Client: The target is a Roadblock/LAMTOR2 domain-containing protein from Propionibacteriaceae.

Target sequence: MTVLNVAQRREKKTEELRRVVAQLREHVPELYGVMVASIDGLAIAHDFPEEDAERMAAMAATALGLGNRITERSNLGELREAVIYGERGHLVVYSAGSDVVLVFTGPSRSNLGLMRVEARAAAVEIKQILSLDEDEPAEPAGESA

Starting minibinder sequence: MKIVFELDDGRRLQFERDDDGGVDIRLYAADSDDIIAHERLDLDDDDDDLDDIVELAIAFLIRILNQ

Backbone model:
């Protein structure tokens, strides 16, 4: 049995997130790109060109942060998604846990219904990947006392 | 440019800014295009800060929803 340290757990999670990105692109081939980002605007796993990834992560974090501020302070309910409609397409941001967002882009007239179904499934998987070690044992696994 | 926030219950909060400086805020019903509430914010040049727009939106929503 292998006990992973913090850095190894982070790298394993990143690899699993890259798999989720790839699977989403396979399931919804019309997407221009997919990203998992932090709420602080840092791209974690994505298939965009790097110059676009930084900008999109920042935009996604800002949009979700604004939506959360509004809904929380107005007692309006929980935010499910934010969509930015632009001239070249849509940018969709889904919450995937307390610190992470799922971001994807597609053409302006894309099938948002299919995208949402697949995005919801991906967000659940991302939450599971990130929550696997939230209940780490207080003491090392191994021999009993 | 238009931003839409969808809530867990299916209602949608839409912000739309045109080139003339106004921001339309609309709250749509969960399963239709029925408008529950609508407000247009006319922004001064001094009120272009994103935080100012958010605070105005929050004040509007509190007024509408908490009657």
């Amino acid at each position: 049995m292998t006990v992973l340290n913090v850095a190894q757990r982070r790298e394993k999670k990143t690899e699993e997130l890259r798999r989720v990105v790839a699977q989403l692109r396979e399931h919804v081939p019309e997407l221009y790109g997919v990203m998992v980002a932090s709420i602080d605007g840092l791209a974690i796993a994505h298939d965009f060109p790097e110059e676009d990834a930084e900008r999109m992560a920042a935009m996604a974090a800002t949009a979700l942060g604004l939506g959360n501020r509004i809904t929380e302070r107005s007692n309006l309910g929980e935010l499910r998604e934010a969509v930015i409609y632009g001239e070249r397409g849509h940018l969709v941001v889904y919450s995937a846990g307390s610190d992470v967002v799922l971001v994807f882009t597609g053409p302006s007239r894309s099938n948002l219904g299919l995208m949402r179904v697949e995005a919801r499934a991906a967000a659940v998987e991302i939450k599971q990947i990130l929550s696997l070690d939230e209940d780490e044992p207080a003491e090392p696994a191994g021999e009993s006392a | 440019m238009k931003i839409v926030f969808e809530l867990d219950d299916g209602r949608r909060l839409q912000f739309e800014r045109d080139d003339d400086g106004g921001v339309d805020i609309r709250l749509y019903a969960a399963d239709s295009d029925d408008i529950i509430a609508h407000e247009r914010l006319d922004l001064d040049d001094d009120d272009d800060d994103l935080d100012d727009i958010v605070e105005l939106a929050i004040a509007f929503l509190i007024r509408i929803l908490n009657q």

Consultant: Every structure and effect described here comes from computer prediction, and none is measured.

Client: The first trial combines I3V, L7F and L65Y. Binder Ile3 touches target Ile84, Leu7 meets target Thr71, Leu76 and Leu79, and Leu65 meets target Leu76. What happens?

Consultant: Predicted binding is essentially unchanged, so the starting design remains the running best. Val3 keeps its contact and Phe7 adds target Ile70 and Glu78, while Tyr65 only grazes the target. Gains and losses may cancel.

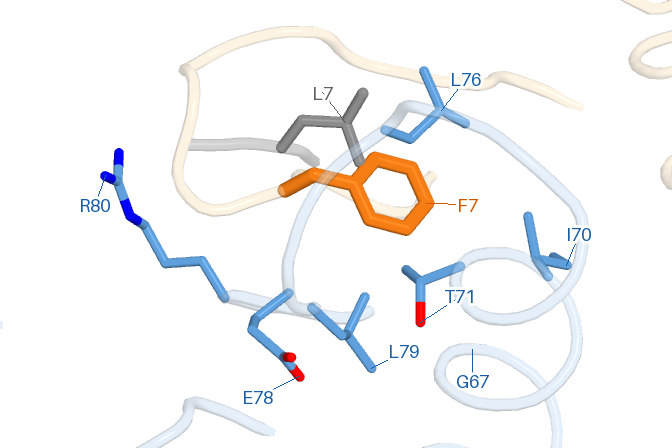
L7F is shown near target Ile70, Thr71, Leu76 and Leu79, with the old side chain gray, the new one orange and target residues blue. Throughout, dashed lines are the polar contacts of just the one model drawn; the text follows the consensus of the predictions, so the two can differ.

Client: What about E6A? Binder Glu6 forms backbone hydrogen bonds with target Arg80 and Glu81, and a salt bridge with Arg80.

Consultant: Computed binding holds level, and Glu6 stays. Alanine keeps the backbone bonds. Losing the salt bridge may be offset by removing a negative charge beside target Glu81.

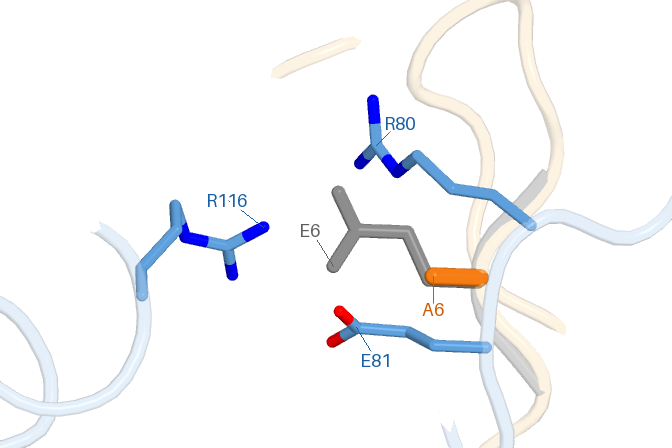
E6A is shown with target Arg80 and Glu81.

Client: And D9N, at a binder loop residue that just brushes target Arg80?

Consultant: It makes no real difference to predicted binding and is set aside. Asn9 hydrogen-bonds to the backbone of target Leu76, but binder Arg11 loses its own bond there, perhaps an even trade.

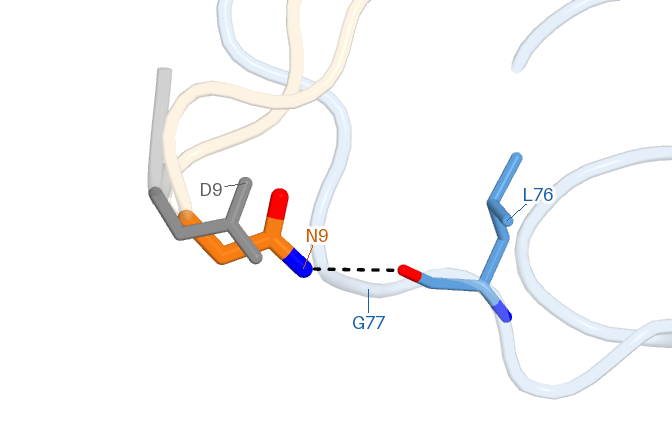
D9N is shown with target Leu76 and Gly77.

Client: Next come K2R, I3L and D8K. Binder Lys2 pairs with target Tyr85, Ile3 touches target Ile84, and Asp8 lies against target Glu78 while salt-bridging target Arg80.

Consultant: Computed binding goes up, making this the running best. Arg2 keeps the backbone pairing, Leu3 makes lighter contact, and Lys8 forms a salt bridge with target Glu78. Binder Leu13 and Leu27 also reach target Leu76. The charge reversal may help, but no substitution is isolated.

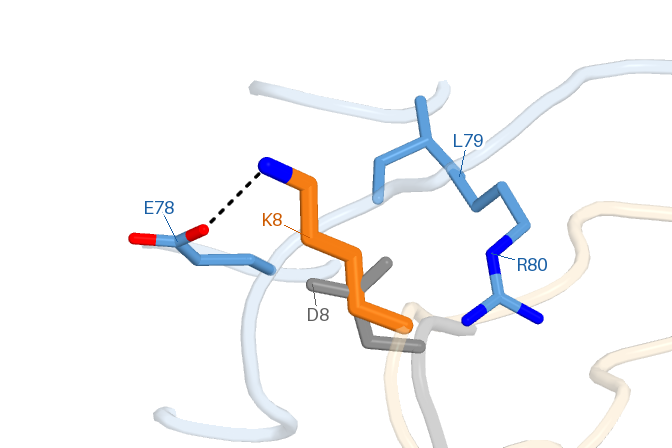
D8K is shown with target Glu78, Leu79 and Arg80.

Client: How does V4W fare? Binder Val4 pairs its backbone with target Val83 and rests against target Tyr85.

Consultant: Predicted binding is sharply reduced, so Val4 stays. Tryptophan keeps both interactions, while binder Ile62 loses target Ser74. The contacts hardly explain so large a drop; a compact, beta-branched residue may simply suit this strand better.

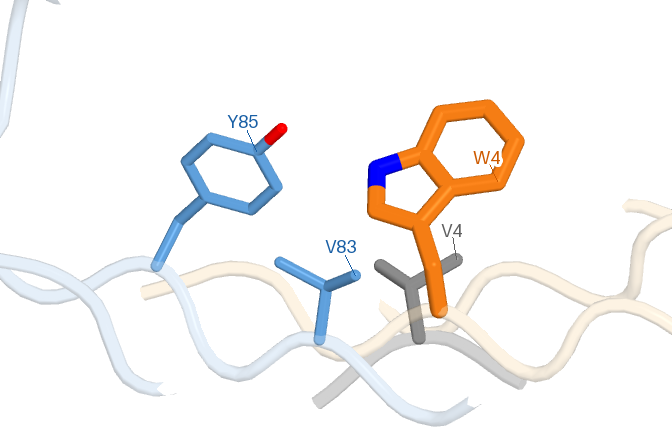
V4W is shown with target Val83 and Tyr85.

Client: What of L7V, where the binder's leucine meets target Thr71, Leu76 and Leu79?

Consultant: This substitution is predicted to strengthen binding and joins the running best. Val7 keeps target Thr71 and Leu76, trading Leu79 for Gly77 and Glu78. Valine favors strands and may sit more snugly against this target loop. The gain comes even though binder Lys8 loses its salt bridge.

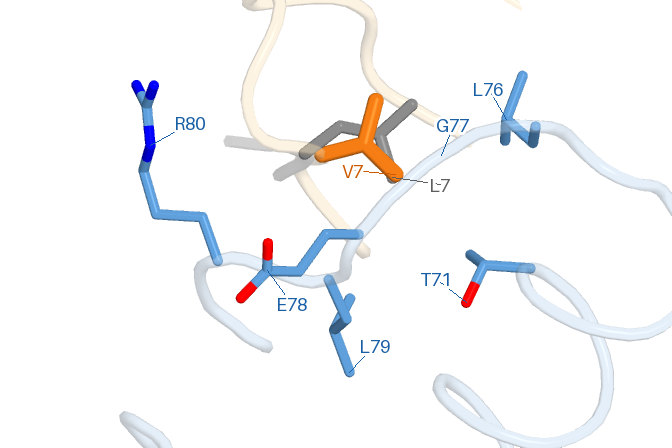
L7V is shown with target Thr71, Leu76, Gly77, Glu78 and Leu79.

Client: And L41I, at a binder strand position with no lasting target contact?

Consultant: Computed binding stays about the same, and Leu41 is retained. Isoleucine makes no steady contact either, as might be expected of a conservative swap away from the interface.

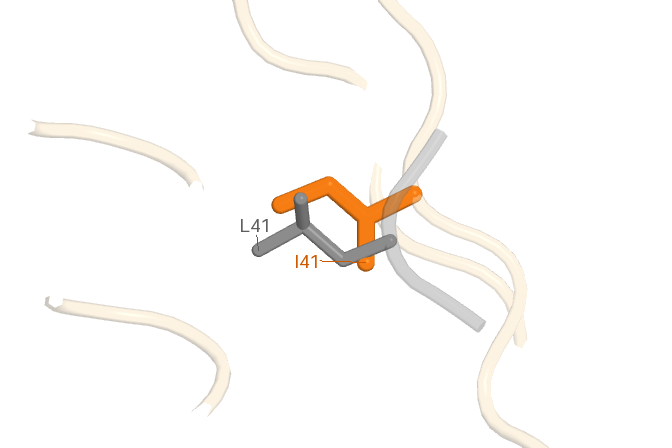
L41I is shown with no target residue close enough to draw.

Client: Binder Arg11 hydrogen-bonds to the backbone of target Leu76. What does R11E do?

Consultant: Predicted binding is reduced, so arginine stays. Glu11 only skims target Leu76. A likely reason is that arginine can donate a hydrogen bond to a backbone carbonyl, whereas charged glutamate cannot.

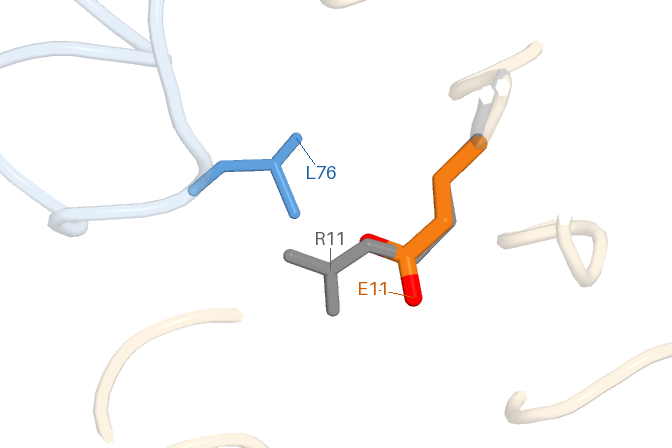
R11E is shown with target Leu76.

Client: Consider V4T, E6F, K8Y and R11Q together. Binder Val4 touches target Tyr85, Glu6 salt-bridges target Arg80, and Lys8 and Arg11 hydrogen-bond along the target's Leu76 to Arg80 stretch.

Consultant: Computed binding goes down, and the set is dropped. Phe6 and Tyr8 both lie against target Arg80, but the salt bridge is gone, Thr4 loses target Tyr85, and Gln11 lacks arginine's hydrogen bond. That last loss echoes R11E, though any of them could contribute.

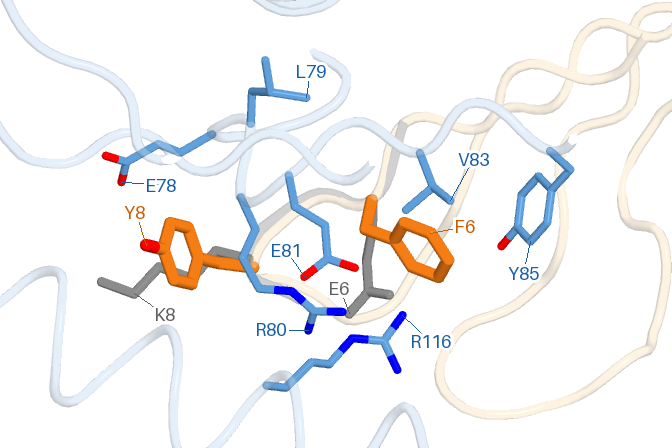
E6F and K8Y are shown with target Glu78, Leu79, Arg80, Glu81 and Val83.

Client: What about R2P, V4R and L13T? Binder Arg2 and Val4 pair with target Tyr85 and Val83, while Leu13 lightly touches target Ile70 and Leu76.

Consultant: They are predicted to weaken binding severely and are discarded. No reliable bound arrangement emerges, so new contacts are unknown. Proline lacks a backbone NH and could disrupt the strand pairing, but its effect cannot be separated from the others.

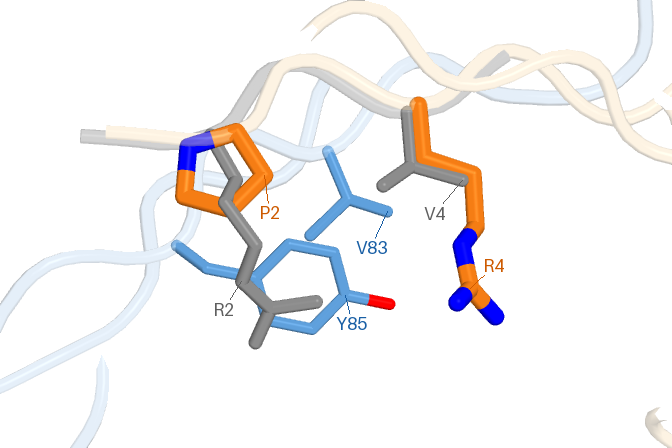
V4R and R2P are shown with target Val83 and Tyr85.

Client: Now take M1A, F5H and L27S. Binder Met1 touches target Ile84, Phe5 nestles among target Leu66, Gly67, Leu79 and Ala82, and Leu27 meets target Leu76.

Consultant: Computed binding falls steeply, leaving the running best as it is. The binder's placement becomes uncertain. All three substitutions remove hydrophobic surface, which plausibly costs both interface and core packing.

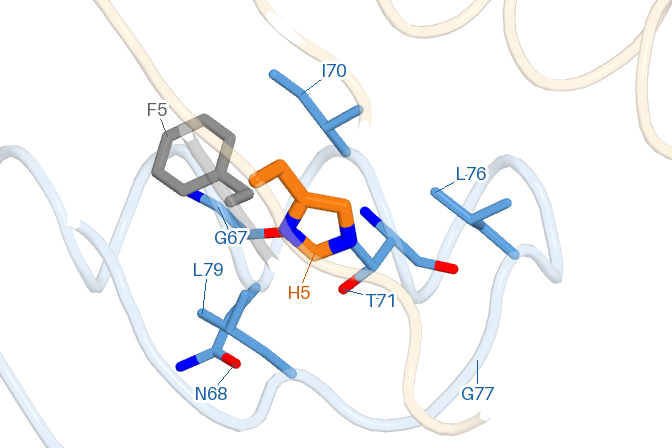
F5H, laid onto the earlier design's pose, is shown with target Gly67, Ile70 and Leu79.

Client: And F5L with Q14S and F60L? Of these binder residues, only Phe5 steadily contacts the target, in that same hydrophobic patch.

Consultant: Predicted binding is reduced, and none is kept. Leu5 retains target Gly67, Leu79 and Ala82 but exchanges Leu66 for Ile70. It may fill the space less well than a ring, although the other substitutions could affect the binder's fold.

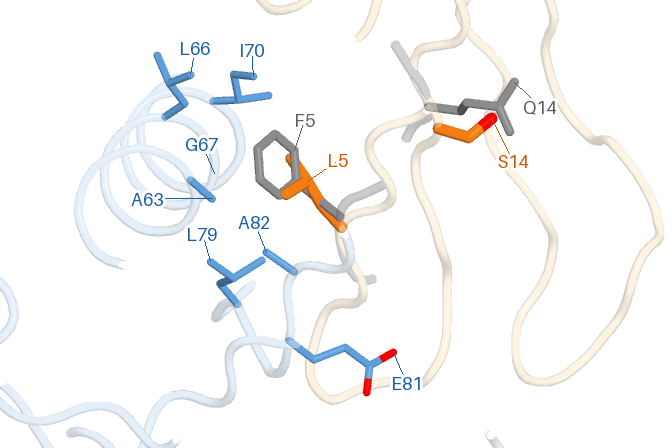
F5L and Q14S are shown with target Leu66, Gly67, Ile70, Leu79 and Ala82.

Client: In the binder's helix, Val54 touches target Arg69 and Ile70. How does V54A do?

Consultant: Predicted binding is improved, and Ala54 enters the running best. It touches the same residues, while binder Leu50 loses target Leu66, so added contact is not the explanation. Alanine's small size and preference for helices may let the helix settle better.

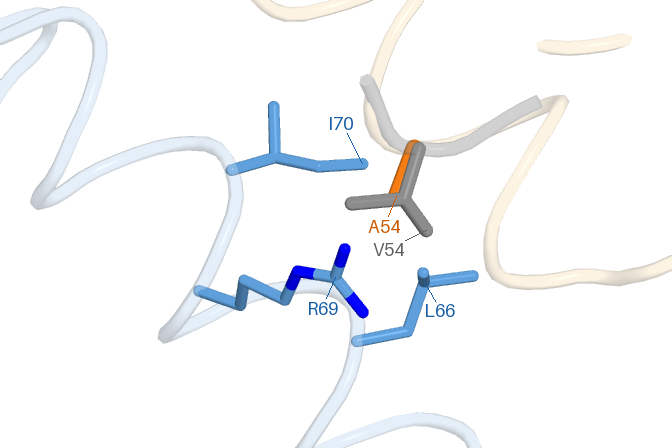
V54A is shown with target Leu66, Arg69 and Ile70.

Client: What about L3F, L13V, A54E and L61F? Binder Leu3 grazes target Ile84 and its surroundings, Leu13 grazes target Ile70 and Leu76, Ala54 meets target Arg69 and Ile70, and Leu61 meets target Ser74.

Consultant: Computed binding drops a long way, so all are dropped. Phe3 rests on target Ile84, Val13 remains marginal, and Phe61 adds target Ile70 and Leu76. Glu54 salt-bridges target Arg69, but binder Asp51 and Glu55 lose their bridges to it. Larger side chains may crowd the helix face, though no single cause is established.

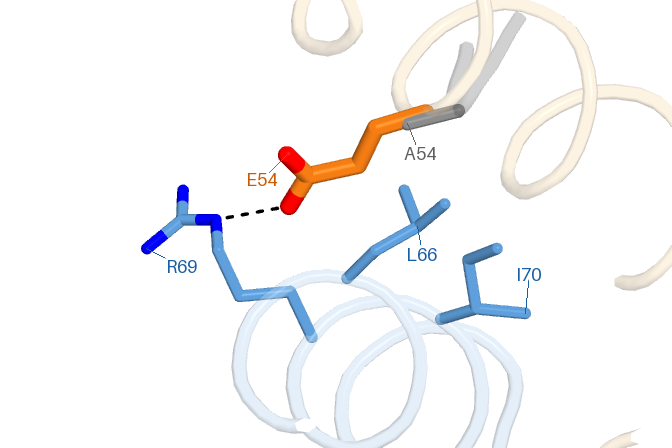
A54E is shown with target Leu66, Arg69 and Ile70.

Client: Then there are R2F, F5T, L27E and I58W. Binder Arg2 pairs with target Tyr85, Phe5 fills the patch around target Leu79, Leu27 touches target Leu76, and Ile58 meets target Ile70 and Arg73.

Consultant: Predicted binding is greatly reduced, with no trustworthy placement of the binder, and the running best stands. Polar residues at binder positions 5 and 27 are again suspects, as is the bulk of Trp58.

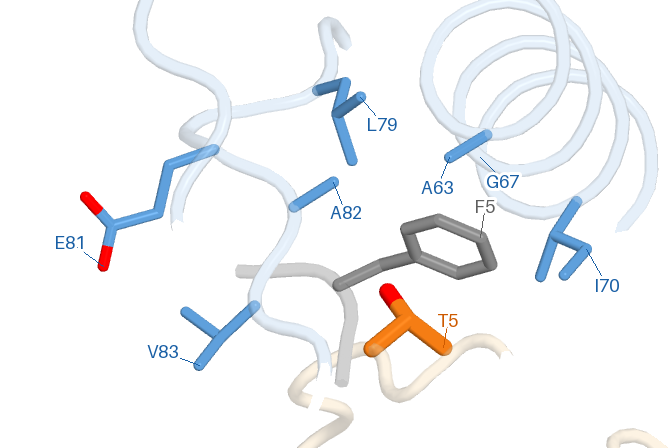
F5T is shown with target Ala63, Gly67, Ile70, Leu79 and Ala82.

Client: What does I58D do alone, replacing the binder isoleucine against target Ile70 and Arg73?

Consultant: It is predicted to weaken binding drastically, so Ile58 stays. Asp58 makes no lasting contact, even with target Arg73, and binder Ala54 loses its contacts too. This site appears to need a nonpolar side chain covering target Ile70.

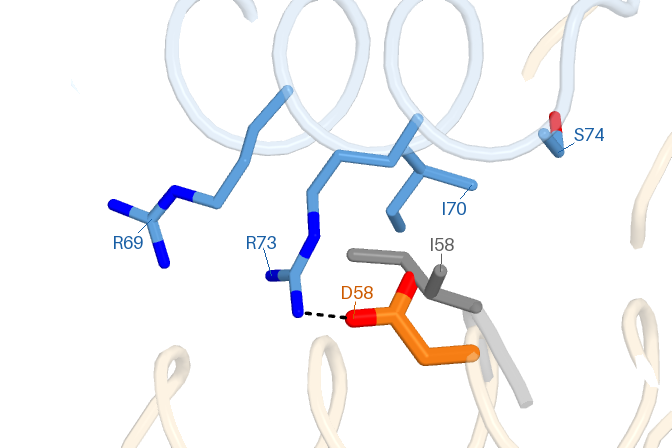
I58D is shown with target Arg69, Ile70, Arg73 and Ser74.

Client: Binder Phe15 also touches target Ile70. What happens with F15L?

Consultant: Computed binding hardly moves, and Phe15 is retained. Leu15 only brushes target Ile70, while small contacts shift elsewhere. The ring's contact seems dispensable.

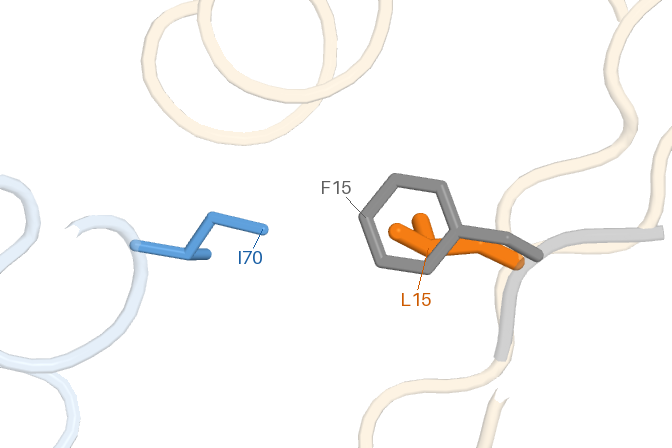
F15L is shown with target Ile70.

Client: And M1H, D34E, D52Q and L61V? Binder Met1 touches target Ile84 and Leu61 touches target Ser74, while Asp34 and Asp52 have no steady contact.

Consultant: Together they are predicted to strengthen binding and become the running best. His1 skims target Tyr85, Gly86 and Glu87, while Glu34 and Gln52 remain out of steady contact. Val61 meets target Ser74 and Leu76, binder Ile58 and Ile62 gain Ser74, and Arg11 now rests against Leu76. A smaller residue at 61 may let the helix approach more closely, but the credit belongs to the set.

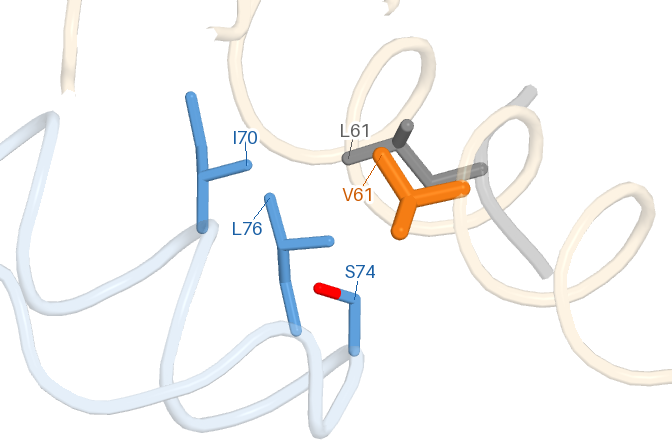
L61V is shown with target Ile70, Ser74 and Leu76.

Client: Which design is best overall?

Consultant: That one, carrying M1H, K2R, I3L, L7V, D8K, D34E, D52Q, V54A and L61V. Its predicted binding is far stronger than the starting design's, and its interface is modelled with confidence.

Final sequence: HRLVFEVKDGRRLQFERDDDGGVDIRLYAADSDEIIAHERLDLDDDDDDLDQIAELAIAFVIRILNQ

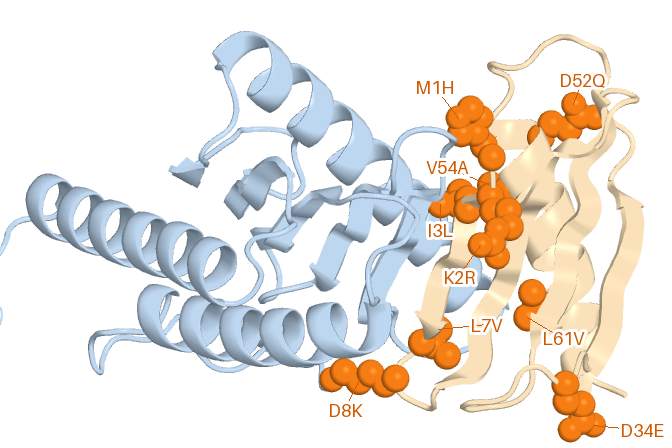
The final complex is shown with the target pale blue, the binder pale orange and side chains that differ from the start as orange spheres.

Client: What does this target want from a binder?

Consultant: The predictions favor a strand whose positions 2, 4, 6 and 8 form backbone hydrogen bonds along target Glu78 to Tyr85. They favor valine at binder positions 4 and 7, and probably phenylalanine at 5, between the target's helix and strand. Binder Arg11 supplies a hydrogen bond to target Leu76, which Leu27 and Leu65 help cover. Glu6's salt bridge appears optional.

On the binder's helix, they favor small Ala54 and hydrophobic Ile58, with Val61 near target Ser74 and Leu76, and acidic Asp51 and Glu55 facing target Arg69 and Arg73. They disfavor tryptophan at binder position 4 and acidic replacements at 11 or 58. Less certainly, because the evidence comes from combined substitutions, they argue against proline in the pairing strand, polar residues at 5 and 27, and extra bulk on the helix face.